# Design review: a nanobody against a Hymenobacter chemoreceptor zinc-binding domain

The binder covers a mostly helical surface on a chemoreceptor zinc-binding domain-containing protein from Hymenobacter. One helix presents a hydrophobic patch, followed by serines and basic side chains. The adjoining loop and a helical stretch later in the chain complete the site.

Target sequence: MSDDLKQEFDAARIKHMLFKSKLRSALFGSQTAEGPIRDPQQCAFGHWLTQRVLPDFGHLSESRELDRLHTQIHREASRLLDMHHAGQQDAAIAELTEINRLADQITRLLRTMEDSVRSGR

Starting nanobody: QVQLVESGGGLVQSGDSLRLSCTASGRIFIDIIMGWYRQAPGKRRELVADILGEEFTEYADSVKGRFTISRDNTKDTVYLQMNSLKPEDTAVYYCNAWDIDTDKDYWGKGTQVTVSS

The two are predicted to dock like this:
Amino acid sequence: MSDDLKQEFDAARIKHMLFKSKLRSALFGSQTAEGPIRDPQQCAFGHWLTQRVLPDFGHLSESRELDRLHTQIHREASRLLDMHHAGQQDAAIAELTEINRLADQITRLLRTMEDSVRSGR
Amino acid sequence: QVQLVESGGGLVQSGDSLRLSCTASGRIFIDIIMGWYRQAPGKRRELVADILGEEFTEYADSVKGRFTISRDNTKDTVYLQMNSLKPEDTAVYYCNAWDIDTDKDYWGKGTQVTVSS
């Protein structure tokens, strides 16, 4: 069992948590850079997926589903930011529930994937 | 179940400092995002600062360089050090805890900060 692998997945969870925090902050009026929120390729978690997960663990169904959910959560986040800029801040904040649902799925999948990788694949 | 209790608000002069404290009752995990929001009369509640763990911080542009959020997990307490206060900072300040694992959002009752010129 590798402590390096555990540290890697813990860092991924932190990157994902920071995504949630930045989106919420932006919807509450923070002037945060929106690129990392809107674009999965500007996201630190997205870089990890592209450079590590898909090349090394792409044979696992968890990896493909994680990539799908990650793309989906950025699409939804981008939509909420568009609503916010269109003056629909209260509605956008109310729809954070969908972001939280997707984020929960990502968190559970990270745990499942870590277990799969540690057990030999 | 988490209950949040704010303290440290009050009436001060422009340029003064205040330190807000928020203590959580109940179980607090390191991966809970804690923060301070504020609401002035007739305005929407807005983010002031938040913190994940003890080191990952975020600030509203209007308070950067003047306010500092910090967290003492041994006391389940988050602090907001507010320096160089301006009349525009006048608001009710709310403590927030966002439990990512349970997707639950906890709010304190708020503490009034009033900055006179």

At the outset, the binder's CDR2 lies over target I14, M17 and L18, while CDR3 meets target K20, R24 and N100. The framework also takes part, reaching target F28 and D90, among others. Numbering runs sequentially along each chain and follows no antibody scheme.

None of these binders has been made or tested; all structures and binding effects are predictions. Each round edits the reference, meaning the best design up to that point.

## 1. D103N

Binder D103, in CDR3, rests against target N100 and hydrogen-bonds to it. With D103N the modelled interface improves, and the variant becomes the reference. Asparagine makes the same contacts, so these do not explain the gain. Removing a negative charge near target D104 may help in this setting.

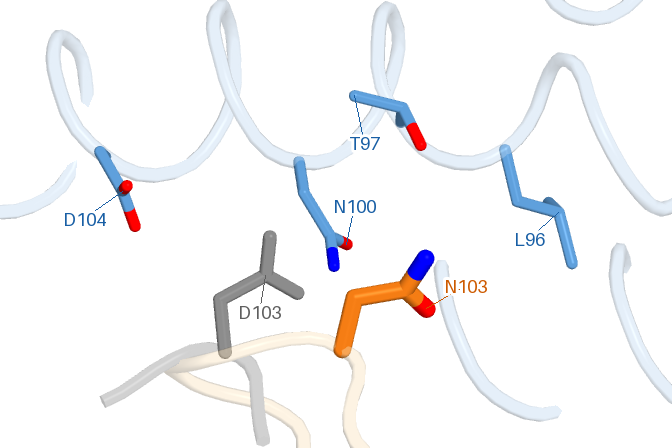
D103N, with the old side chain in gray, the new one in orange, and target L96, T97, N100 and D104 in blue. Dashes in these pictures mark polar contacts in a single prediction; the text goes by what most predictions agree on, which may be fewer bonds.

## 2. E58N

E58N shortens and neutralizes a CDR2 side chain that hydrogen-bonds to target S25 and T32. Predicted binding is essentially unchanged, and the reference stays. Asparagine keeps only the bond to S25, which suggests that the link to T32 contributes little.

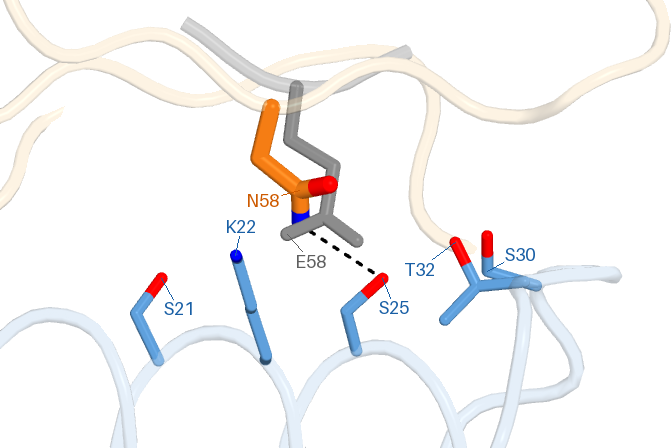
E58N beside target S21, K22, S25, S30 and T32.

## 3. I33F and E58H

This round pairs I33F, at a CDR1 residue that grazes target S21, with E58H, at the glutamate bonded to target S25 and T32. The modelled interface holds level, and neither edit is kept. Phenylalanine settles against S21, while histidine finds no lasting partner. Both edits may be neutral, or a gain may offset a loss.

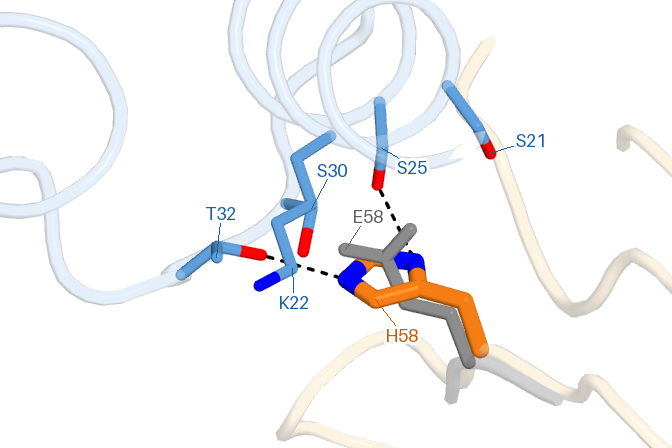
E58H beside target S21, K22, S25, S30 and T32.

## 4. F56Y

F56Y adds a hydroxyl to a CDR2 ring that lies against target I14 and L18. The edit is predicted to leave binding about where it is, so the reference stands. Tyrosine covers the same residues, and the ring probably supplies the useful contact in either case.

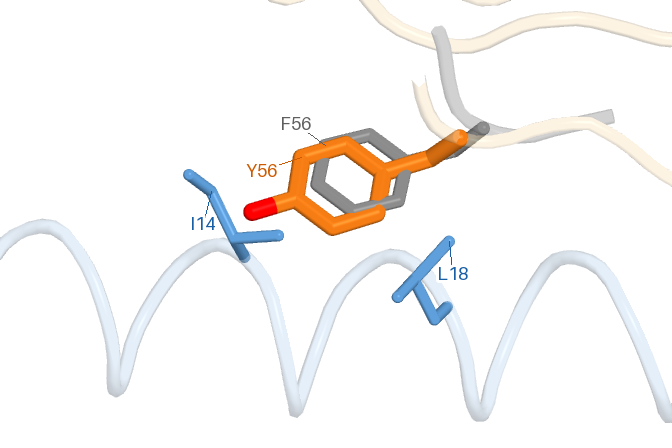
F56Y with target I14 and L18.

## 5. N96R

Binder N96, in CDR3, hydrogen-bonds to target R24, and N96R replaces it with a long, positive side chain. The modelled interface deteriorates sharply, and the edit is dropped. The variant cannot be placed reliably on the target, so its contacts are unknown. Crowding and charge repulsion beside R24 are plausible causes.

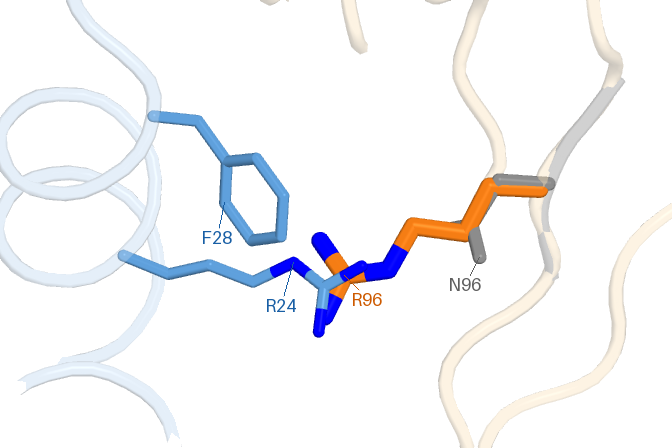
N96R, overlaid on the earlier design's pose, with target R24 and F28.

## 6. F56Y and I100V

F56Y returns at the ring over target I14 and L18, now with I100V in CDR3. Binder I100 contacts target M17 and makes a backbone hydrogen bond to target K20. Predicted binding hardly moves, and the reference stays. All these contacts survive, and valine also leans on K20. Both edits seem conservative enough to preserve the fit.

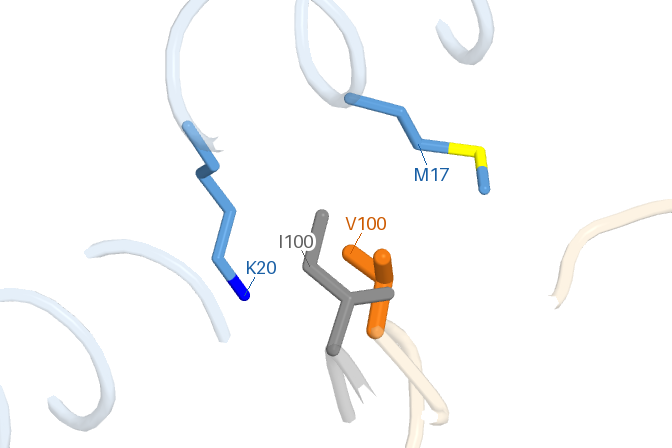
I100V with target M17 and K20.

## 7. W98Y and I100D

W98Y shrinks the CDR3 ring that spans target K20, S21 and R24, while I100D puts a charge at the position touching target M17 and bonded to K20. Together they are predicted to diminish binding, and both are discarded. No dependable bound arrangement emerges. Reduced aromatic surface or a carboxylate against methionine could be responsible, but the round cannot separate them.

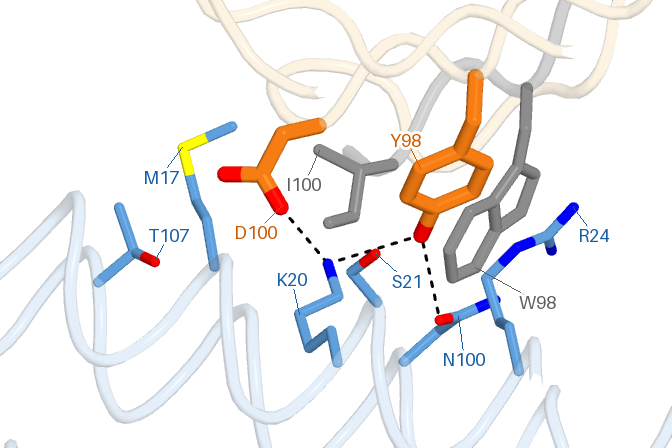
W98Y and I100D among target M17, K20, S21, R24, N100 and T107.

## 8. D31H

Binder D31, in CDR1, only brushes target M17. With D31H the modelled interface is much the same, and the edit is not adopted. Histidine makes fuller contact with M17, so more contact here is apparently not enough to help.

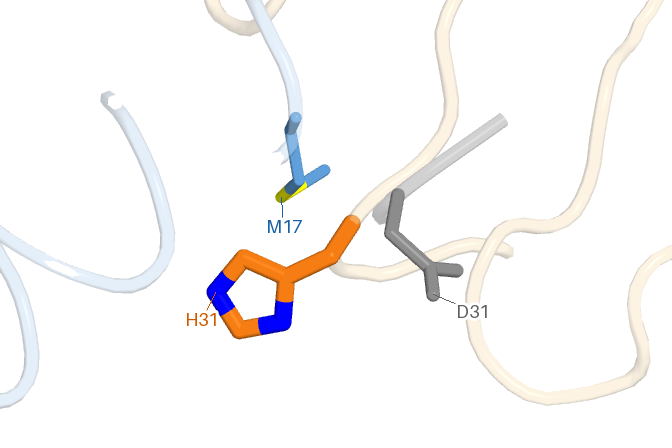
D31H next to target M17.

## 9. D105E

D105E lengthens the CDR3 acid that forms a salt bridge with target R24. The modelled interface deteriorates, and aspartate stays. Glutamate retains the bridge, and binder N103 even gains a hydrogen bond to target D104, so the contacts leave the loss unexplained. The longer side chain may pay in strain or lost flexibility to reach the same partner.

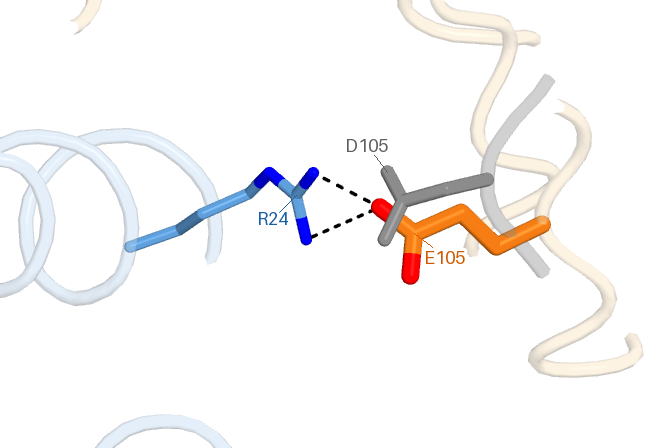
D105E with target R24.

## 10. D101V

Binder D101, in CDR3, makes glancing contact with target K20 and D104. D101V is predicted to boost binding and joins D103N in the reference. Valine merely skims D104, making new packing an unlikely cause. The benefit may come from removing an acid near the target's aspartate, or from a change in the loop's preferred shape.

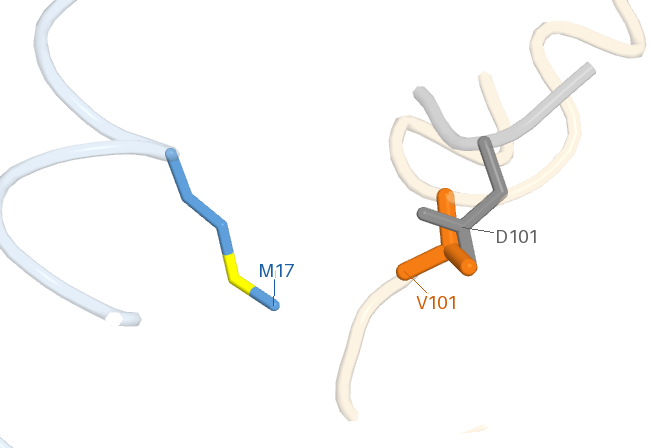
D101V, shown with target M17.

## 11. N103A

In the current reference, binder N103 hydrogen-bonds to target K20 and N100 and rests against the latter. N103A is predicted to diminish binding greatly and is rejected. Alanine still touches N100 but makes neither bond, suggesting that the polar end of the side chain matters.

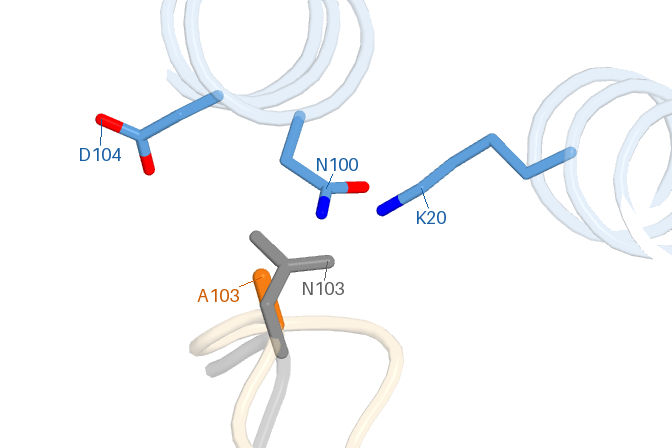
N103A with target K20, N100 and D104.

## 12. D50S and W98Q

D50S trims a CDR2 acid that hydrogen-bonds to target S25, and W98Q replaces the ring lying across target K20, S21 and R24. The modelled interface deteriorates severely, and neither edit is kept.

Serine only grazes target S21, and glutamine has faint contact with target K20, R24 and N100. Binder N96 also loses its hydrogen bond to R24, and binder I100 its backbone bond to K20. The tryptophan may brace CDR3 against the helix, although D50S could share the blame.

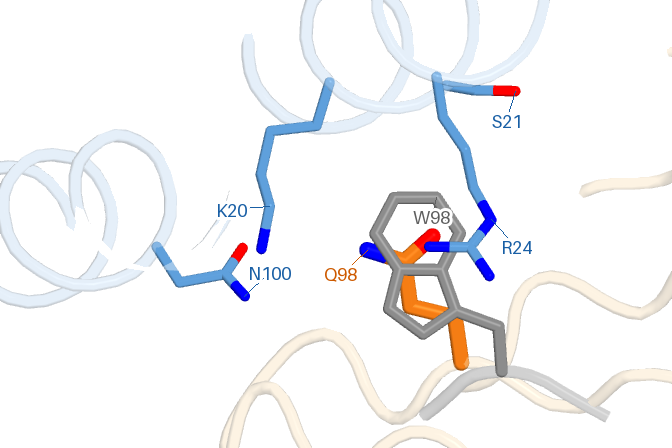
W98Q with target K20, S21, R24 and N100.

## 13. D31F and L52F

Binder D31 now sits against target M17, and binder L52, in CDR2, against target M17 and L18. With D31F and L52F the modelled interface improves, and both enter the reference.

The rings keep their predecessors' partners while contacts shift elsewhere. Binder L47 gains target F28 and S30, and binder I100 gains target S21. Meanwhile, binder F56 leaves target I14, and binder E58 loses its hydrogen bond to target S25. Larger nonpolar faces plausibly cover the hydrophobic patch better, but neither edit can be credited alone.

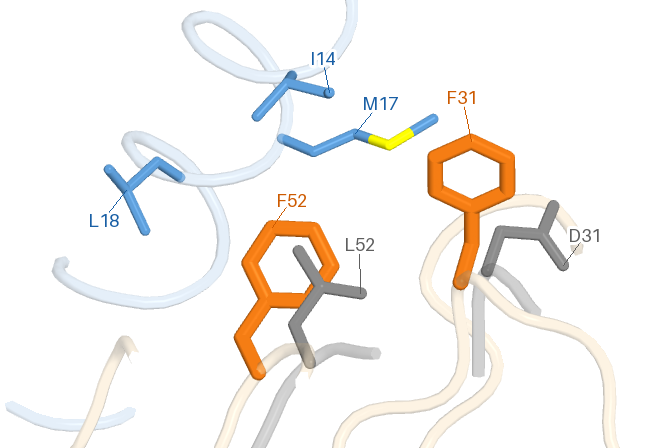
L52F and D31F with target I14, M17 and L18.

## 14. F56N and N103D

F56N replaces the ring touching target L18, and N103D restores an acid where asparagine bonds to target K20 and contacts target N100. Predicted binding stays roughly even, and the reference is retained. Binder N56 still meets L18, while D103 touches and hydrogen-bonds to N100 without the bond to K20. Unless the edits offset each other, the ring at 56 is dispensable and asparagine's advantage in round 1 depends on its surroundings.

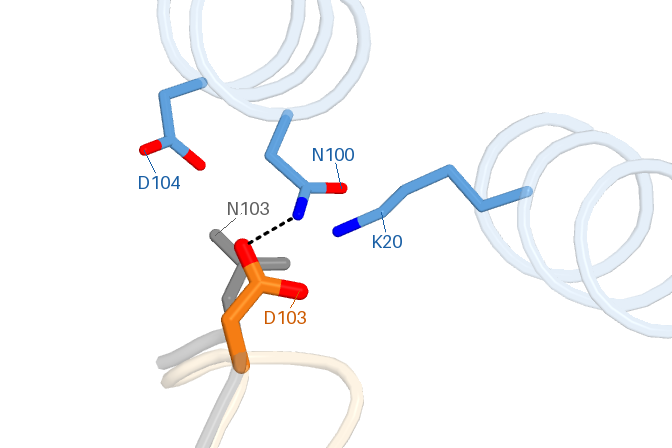
N103D with target K20, N100 and D104.

## 15. N103G

N103G removes the side chain that bonds to target K20 and lies against target N100. The edit is predicted to diminish binding and is set aside. Glycine scarcely reaches N100. Binder E58 trades its packing against target S25 for hydrogen bonds to S25 and S30, while binder L47 and I100 lose target S30 and S21, respectively. As with alanine, the missing polar group is a likely cost, and glycine may also loosen the loop.

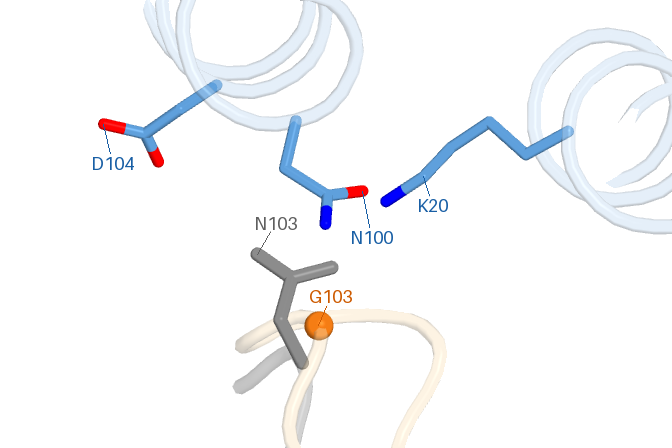
N103G with target K20, N100 and D104.

## 16. I33Y

Binder I33 has only marginal contact with target S21. I33Y is predicted to boost binding, and the variant becomes the reference. Tyrosine lightly touches target S21, R24 and S25. Binder F52 extends onto target I14 and S21, while binder F31 leaves target M17 and binder I100 leaves S21. The gain may therefore be indirect, arising from a better seat for F52.

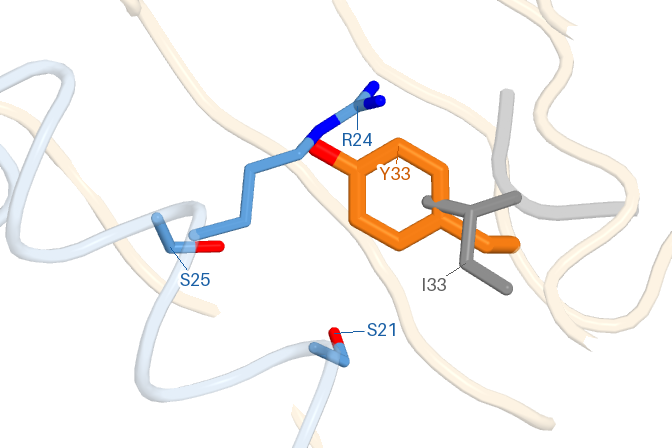
I33Y with target S21, R24 and S25.

## 17. I100V

I100V, now alone, shortens a residue that contacts target M17 and K20 and makes a backbone hydrogen bond to K20. The modelled interface shows no clear change, so isoleucine stays. Valine preserves these interactions, in keeping with round 6, and the extra carbon appears unnecessary.

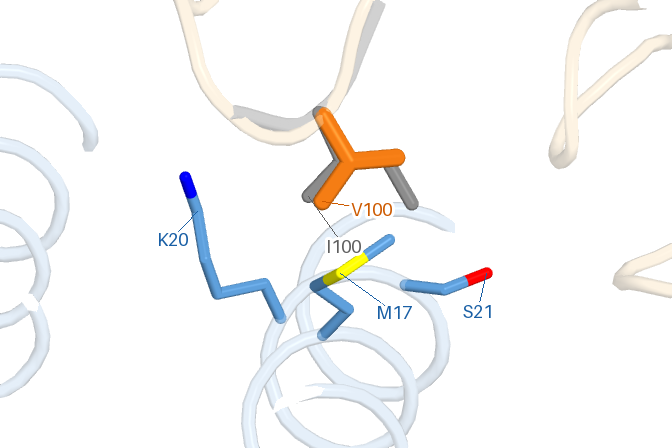
I100V with target M17, K20 and S21.

## The resulting design

The best design carries D31F, I33Y, L52F, D101V and D103N. Its modelled interface is far better than that of the starting nanobody and is predicted with confidence.

Final sequence: QVQLVESGGGLVQSGDSLRLSCTASGRIFIFIYMGWYRQAPGKRRELVADIFGEEFTEYADSVKGRFTISRDNTKDTVYLQMNSLKPEDTAVYYCNAWDIVTNKDYWGKGTQVTVSS

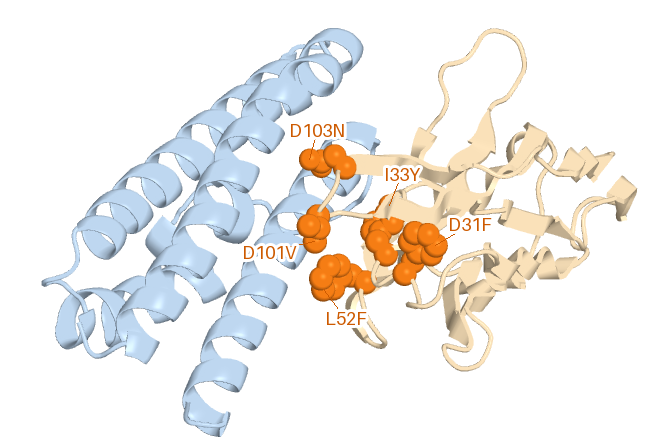
The whole final complex, with the target in pale blue, the binder in pale orange, and side chains that differ from the start as orange spheres.

## What this target wants from a binder

The predictions favor a CDR3 fitted closely around target K20 and R24. Binder W98 lays a broad ring across both, while neutral N96 and the short acid D105 engage R24. Binder position 100 suits a branched hydrophobe, either isoleucine or valine. Position 103 favors a hydrogen-bonding side chain, with asparagine the best supported, and position 101 does better with valine than aspartate.

Over target I14, M17, L18 and S21, the favored arrangement is binder F52 with Y33 alongside and I32 also touching the patch. The benefit of F52 remains unseparated from that of F31. Binder positions 56 and 58 appear tolerant of the replacements tried.

Binder Y37 and L47 cover target F28, binder R44 forms a salt bridge with target D90, and binder Y59 and D61 hydrogen-bond to target Q31. No round probes these positions, so their preferences remain open.

The predictions argue against arginine at binder position 96, a longer acid at 105, and alanine or glycine at 103. They also disfavor W98Y with I100D and W98Q with D50S, so the cautious choice is to keep W98, D50 and a nonpolar residue at 100.